Student: The target is the ribosomal processing cysteine protease Prp from Thermanaerovibrio.

Target sequence: MTRVTFFFKGGLIVGFEAVGHSGAAARGEDVVCAAVSTLLQALELGMIQVVGVKNPDFQVDPRKPLRRMVWGQLEGEGWRVLVETVRLSLKSLASSYPKYIVVSEVERNDLSF

Starting minibinder: SEEEKERLKAIEIFIKKFKKFFREELKDNPEKLEKFEKKLDEVAEEAKKEKDLDPETVRRYFKRLVEILEEFLEFVAQ

The two are predicted to dock like this:
Amino acid sequence: MTRVTFFFKGGLIVGFEAVGHSGAAARGEDVVCAAVSTLLQALELGMIQVVGVKNPDFQVDPRKPLRRMVWGQLEGEGWRVLVETVRLSLKSLASSYPKYIVVSEVERNDLSF
Amino acid sequence: SEEEKERLKAIEIFIKKFKKFFREELKDNPEKLEKFEKKLDEVAEEAKKEKDLDPETVRRYFKRLVEILEEFLEFVAQ
């Protein structure tokens, strides 16, 4: 099971964390989890190279596996199209593969920016 | 505009990541890989020709990319 949690602050997405399964899984689960990782890696690159987010809280641990990026509150609209599209796309995948993906959303008032 | 140029770059980043993923999963099936890469290339070509790459148009391109990814998963995840 891959678990993707989006962090909200003041009604805006400020980051995400994804935790998946490592080790022996069926090919179908491994491929779906890799697709989720591909979407999140594209989002990370888009936030850095297109939006220009500087010094995000960014962690990758391939052994857990864990992927986390917190960019905080941003101005403008360009980042919102990118982030909301990925979030909605992951929710669509979770609907198609509920045994493999769960997407959660949490309000994080304790995150520093 | 600079915002439209950034939106096109974002679409291209997703296409590049999807191509890498498809190549890794279909390395032993070049015929199917070619069909999926053609679908991604069609999105890239259409997005480059777009006169007004506003946020709603970008959302439609991303939706097409995710639909291609879902088709790919239906093929390989069984």

Tutor: Every structure and binding outcome here is computed rather than measured.

Student: In the first round, how do the binder substitutions P55→Y and L73→A change affinity?

Tutor: They probably lower it sharply, so the starting design stays. Binder L73 nestles among target V31, V32, A35 and Y97, while binder P55 only grazes target V81. The variant cannot be placed reliably on the target. Alanine may leave a hollow where leucine sits, but the new tyrosine could share the blame.

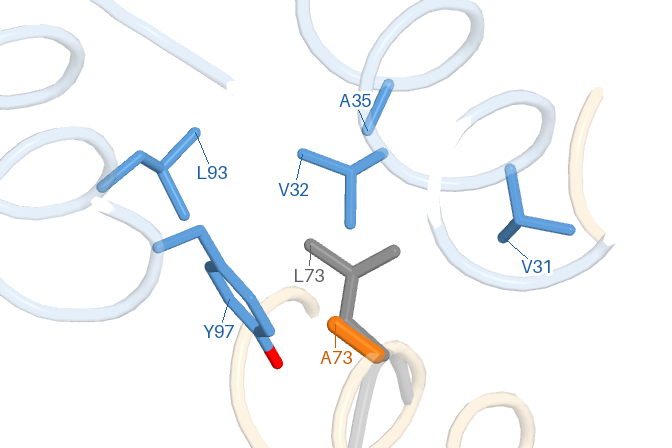
L73→A is laid onto the earlier pose near target V31, V32, A35 and Y97, with the old side chain gray, the new one orange and target residues blue. In every panel, a dashed line is a polar contact in that particular model; the discussion ignores those that don't recur across predictions.

Student: If we introduce K9→D and F14→R, should we expect improvement?

Tutor: No, expect a steep decline. In the binder's first helix, K9 hydrogen-bonds to the backbone of target Q49 and touches target V50, while F14 lies against target L39, A42, L82 and V86. No trustworthy binding arrangement emerges afterward. Plausibly, aspartate cannot replace lysine as a hydrogen-bond donor, and arginine's charge is costly to bury.

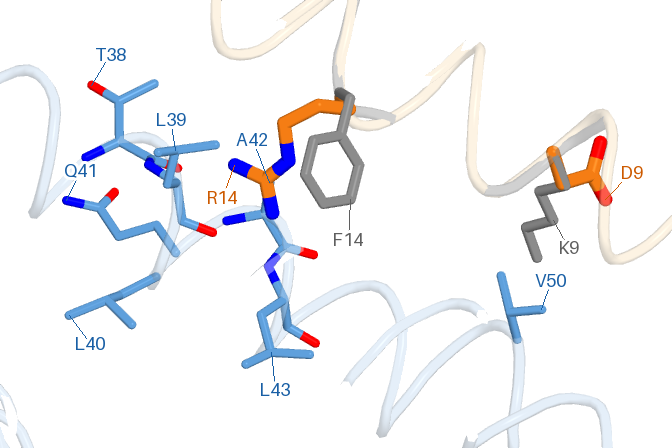
F14→R and K9→D are overlaid on the earlier pose beside target L39, A42 and V50.

Student: Do D54→T and V66→I reduce how well the binder holds on?

Tutor: No, the predicted hold becomes firmer, making this the best design so far. Binder position 54, in a loop, has no lasting target contact either way. In the third helix, I66 meets target S89 just as valine does, while binder V58 loses its packing against target V81. Isoleucine offers more nonpolar surface, but these contacts do not explain the gain.

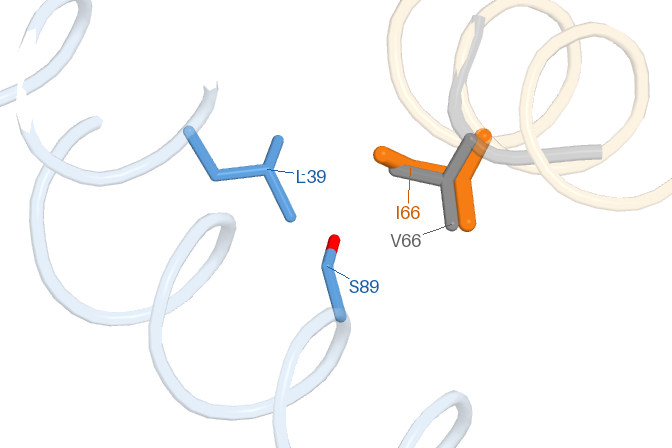
V66→I is shown with target L39 and S89.

Student: After adding E25→Q and L69→F, does it bind more or less avidly?

Tutor: Much more avidly, the predictions suggest. Binder position 25 trades a salt bridge with target R27 for glancing contact with target V31 and A34. Binder F69 keeps leucine's contacts with target A35 and L39 and also reaches T38. Elsewhere, binder F62 gains target V81 and L82, and binder I66 gains target T85, although binder F14 and V76 lose their packing against target L39 and V31, respectively. The ring may fill the interface better, but neither substitution is tested alone. Both join T54 and I66 in the best design so far.

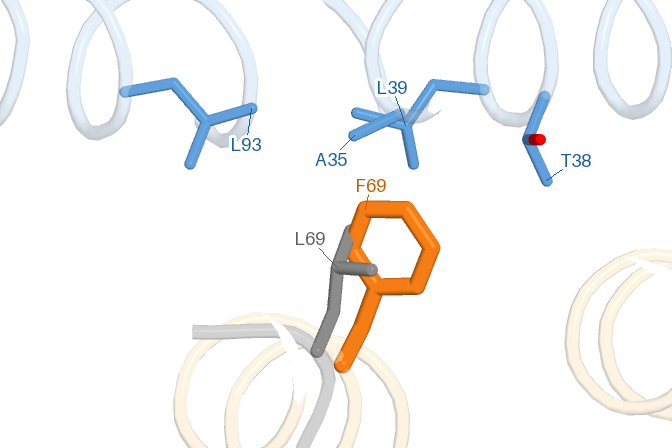
L69→F is shown with target A35, T38, L39 and L93.

Student: Is that design improved by F18→L and Q25→E?

Tutor: It appears not; predicted binding worsens greatly. Binder F18 rests against target T38 and L39, whereas binder Q25 only skims the surface. The variant's placement is too uncertain to describe new contacts. Leucine may cover that patch less well than the ring, though this round cannot separate the substitutions.

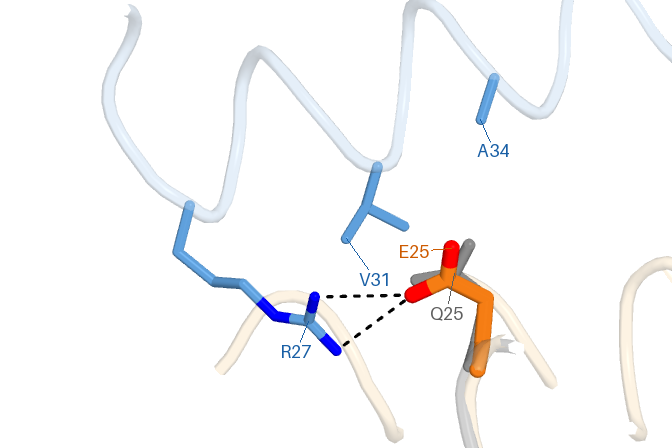
Q25→E is shown with target R27, V31 and A34.

Student: Could V58→A and R59→I give a tighter hold?

Tutor: No, a far looser hold is predicted. Binder V58 brushes target V81 and binder R59 leans on it. Afterward the binder shifts: its A58 brushes target V50, and its I59 meets target V50, G78 and V81. Binder F18 and F62 gain contacts, but binder K9 loses target Q49 and V50, and binder F14 loses target L82. The new contacts apparently fail to make up for those displaced.

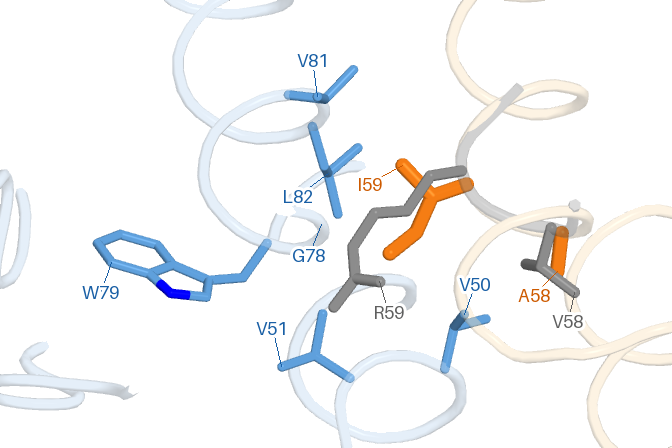
R59→I and V58→A are shown near target V50, G78 and V81, with the old binder laid onto the new pose.

Student: How do Q25→E and P55→E change affinity?

Tutor: They probably leave it about the same, so neither is kept. Binder E25 replaces glutamine's faint contacts with a salt bridge and a backbone hydrogen bond to target R27. Binder E55 sits more fully against target V81 than proline does. Exposed charge pairs often gain little because water competes for them. This tolerance of E25 also points toward F18→L as the likelier problem in the fifth round.

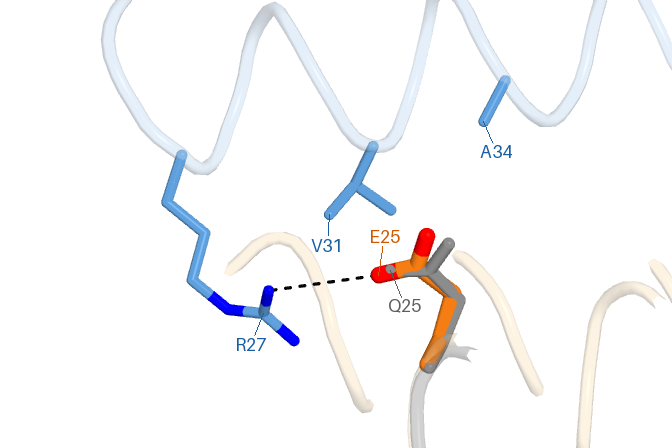
Q25→E appears beside target R27, V31 and A34.

Student: Should we expect K9→N and I66→K to improve the binder?

Tutor: No, expect a large decline. Binder N9 lacks lysine's hydrogen bond to target Q49 and hardly reaches target V50. Binder position 66 moves from target T85 and S89 to L88 and S89. Binder K17 also loses its hydrogen bond to target Q41 and its contact with target L45, and binder L73 loses target V31. Asparagine may be too short, and a charge may be unwelcome at 66.

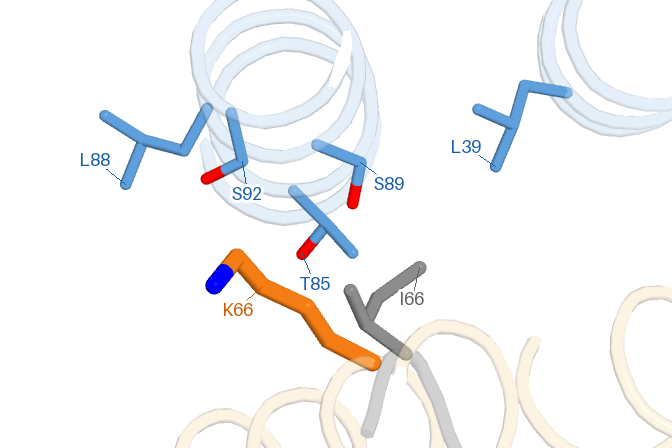
I66→K is shown with target T85, L88 and S89.

Student: Do Q25→E and V76→A weaken the hold?

Tutor: No, the modelled hold is essentially unaffected, and the best design so far stands. Before and after, binder position 25 only grazes target V31 and A34, and binder position 76 grazes target V31. The salt bridge does not appear this time. Both positions seem peripheral.

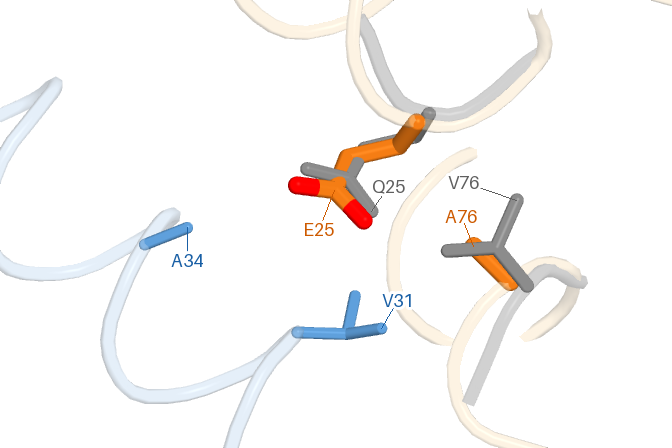
Q25→E and V76→A are shown with target V31 and A34.

Student: After F21→L and E70→M, is binding more or less avid?

Tutor: Far less avid, by prediction. Binder F21 covers target A34, A35 and T38, and binder E70 hydrogen-bonds to target S92. The variant has no dependable bound structure. Such small target side chains may need a broad ring over them, and methionine is a poor replacement for a hydrogen-bonding carboxylate. Either loss could matter.

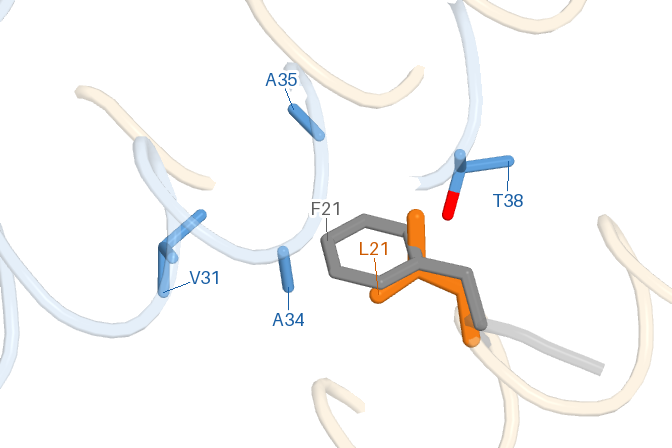
F21→L is shown with target V31, A34, A35 and T38.

Student: Is the binder improved by F21→A and L73→V?

Tutor: It appears not; computed binding is much worse. Alanine removes the ring at binder position 21, and valine shortens binder L73, which in the best design so far touches target V31, V32, A35, L93 and Y97. Where the variant sits is unclear. Each position has now been trimmed in two unfavorable pairs, suggesting that size matters without isolating either.

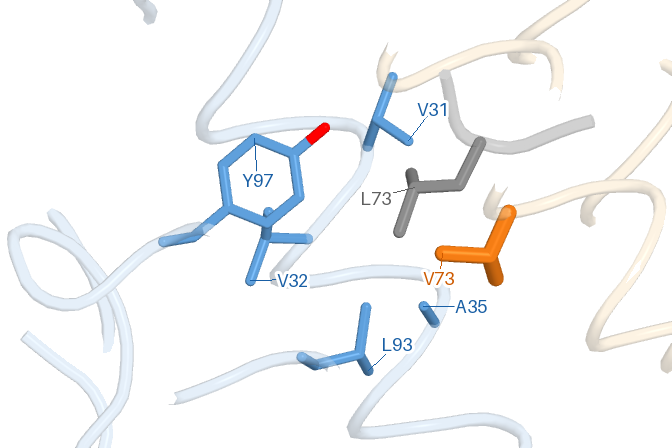
L73→V is shown with target V31, V32, A35, L93 and Y97.

Student: Could F62→Y and F69→W tighten the hold?

Tutor: No, the expected hold is much looser. Binder Y62 keeps phenylalanine's contacts with target V81, L82 and T85. Binder W69 keeps target A35 and L39 but exchanges T38 for L93, and binder I66 loses target T85. These modest changes do not clearly explain so large a drop. Tyrosine's hydroxyl may be awkward to bury, or tryptophan may be too bulky.

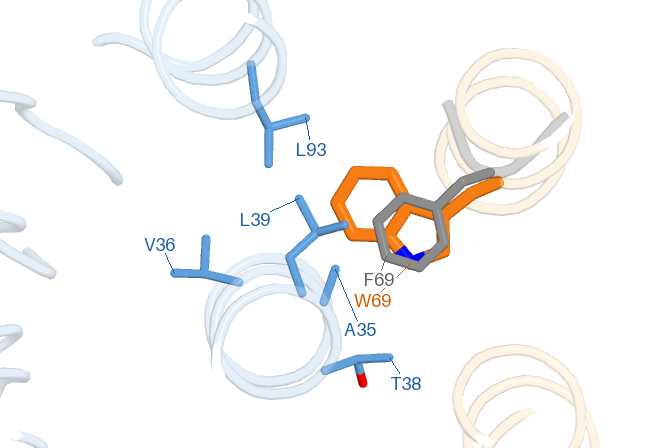
F69→W is shown with target A35, T38, L39 and L93.

Student: What do Q25→M and I66→Y do to affinity?

Tutor: They probably lower it a great deal. Binder M25 makes fuller contact with target V31 than glutamine does, while binder Y66 keeps target S89 but swaps T85 for S92. Binder F62 loses target L82, and binder L73 loses target V31 and Y97. A big ring at 66 might prop the third helix away from the target.

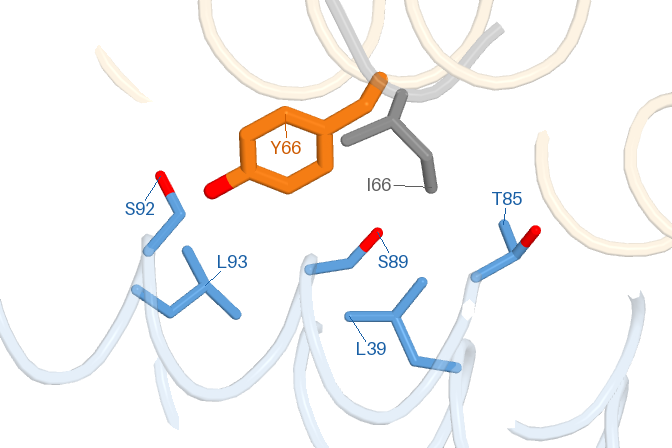
I66→Y is shown with target T85, S89 and S92.

Student: If we introduce A10→R and I13→L, should the binder improve?

Tutor: No, expect a marked decline. Binder R10 keeps alanine's contact with target V50 and reaches target G78, hydrogen-bonding to its backbone. Binder L13 touches target L45, as isoleucine does. However, binder K9 loses its hydrogen bond to target Q49. Arginine may disturb its neighbor, though the contacts explain the drop only partly.

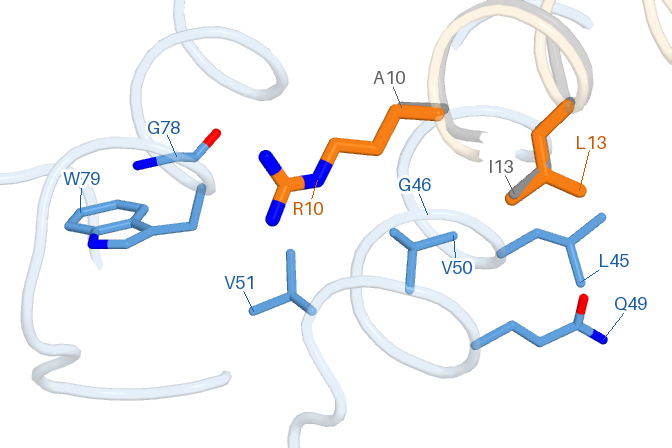
I13→L and A10→R are shown with target L45, Q49, V50 and G78.

Student: Do F14→E and K17→R reduce the binder's grip?

Tutor: Yes, the predicted grip is greatly reduced. Binder F14 sits against target A42, L82 and V86. Binder K17 lies along target Q41, A42 and L45, hydrogen-bonding to that glutamine. No convincing complex is found for the variant. As with F14→R, a charge is aimed at a nonpolar patch, which is a plausible cause, although K17→R may contribute.

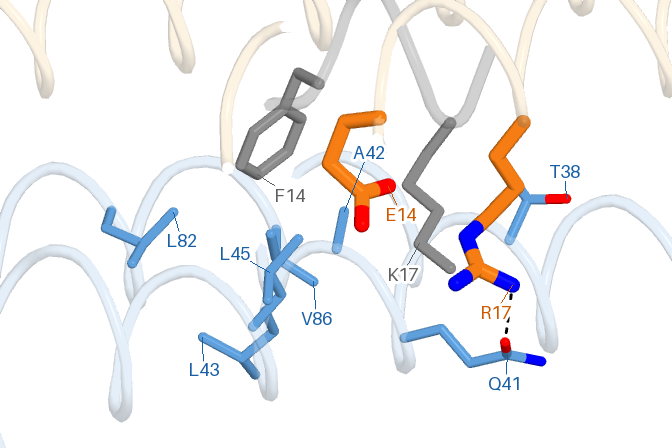
K17→R and F14→E are shown with target Q41, A42, L45, L82 and V86.

Student: After F62→V and F69→V, does it bind more or less avidly?

Tutor: Much less avidly, according to the predictions. Of target V81, L82 and T85, binder V62 retains only T85. Binder V69 loses target T38 and L39 and scarcely reaches A35. Binder F14 and I66 pick up target L39, and binder P55 picks up target V81, but binder I66 and L73 lose target T85 and L93, respectively. Valine seems too small to fill the space these rings occupy.

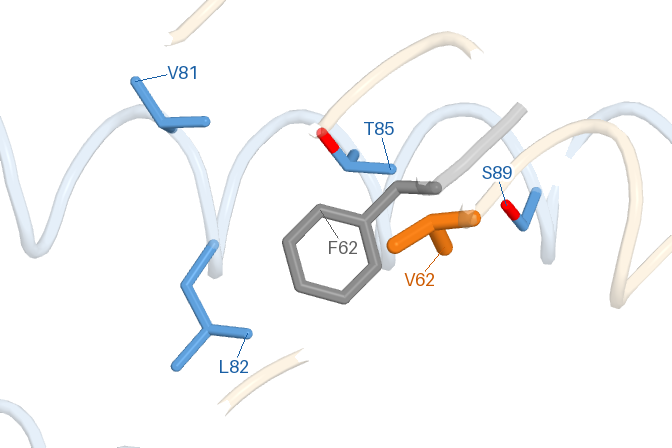
F62→V is shown with target V81, L82, T85 and S89.

Student: Which design is best overall?

Tutor: The one from the fourth round, carrying E25→Q, D54→T, V66→I and L69→F. It is predicted to bind far better than the start, and its interface is modelled with confidence.

Final sequence: SEEEKERLKAIEIFIKKFKKFFREQLKDNPEKLEKFEKKLDEVAEEAKKEKDLTPETVRRYFKRLIEIFEEFLEFVAQ

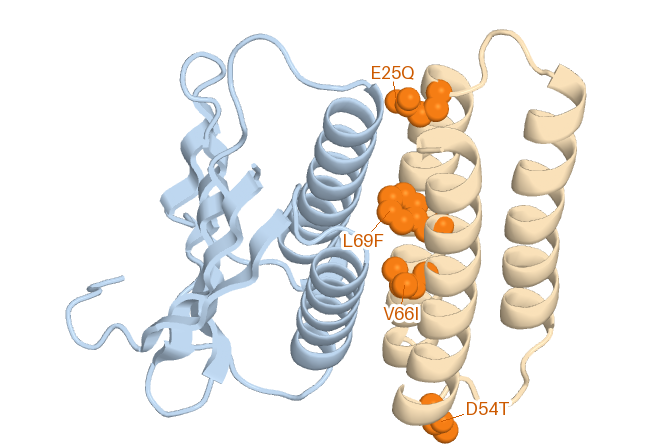
The whole final complex shows the target in pale blue and the binder in pale orange, with side chains that differ from the start as orange spheres.

Student: What does this target want from a binder?

Tutor: The predictions favor a closely fitted nonpolar face on the binder's first and third helices, though paired substitutions leave each position's role an inference. They favor phenylalanine at binder position 14 against target A42, L82 and V86, at binder positions 18, 21 and 69 along the target helix bearing A35, T38 and L39, and at binder position 62 against target V81, L82 and T85. Medium aliphatic side chains complete the face, with binder I66 by target T85 and S89, and binder L73 among target V31, V32, L93 and Y97.

Around that core, the favored design keeps hydrogen bonds from binder K9, K17 and E70 to target Q49, Q41 and S92, respectively, with binder A10 and I13 against target V50 and L45. Binder positions 25 and 76 look more forgiving. The predictions argue against a charge at binder position 14 or 66, shortening K9, shrinking the rings or L73, and adding further bulk at 10, 62, 66 or 69. They favor filling the existing interface over gaining new contacts at its expense.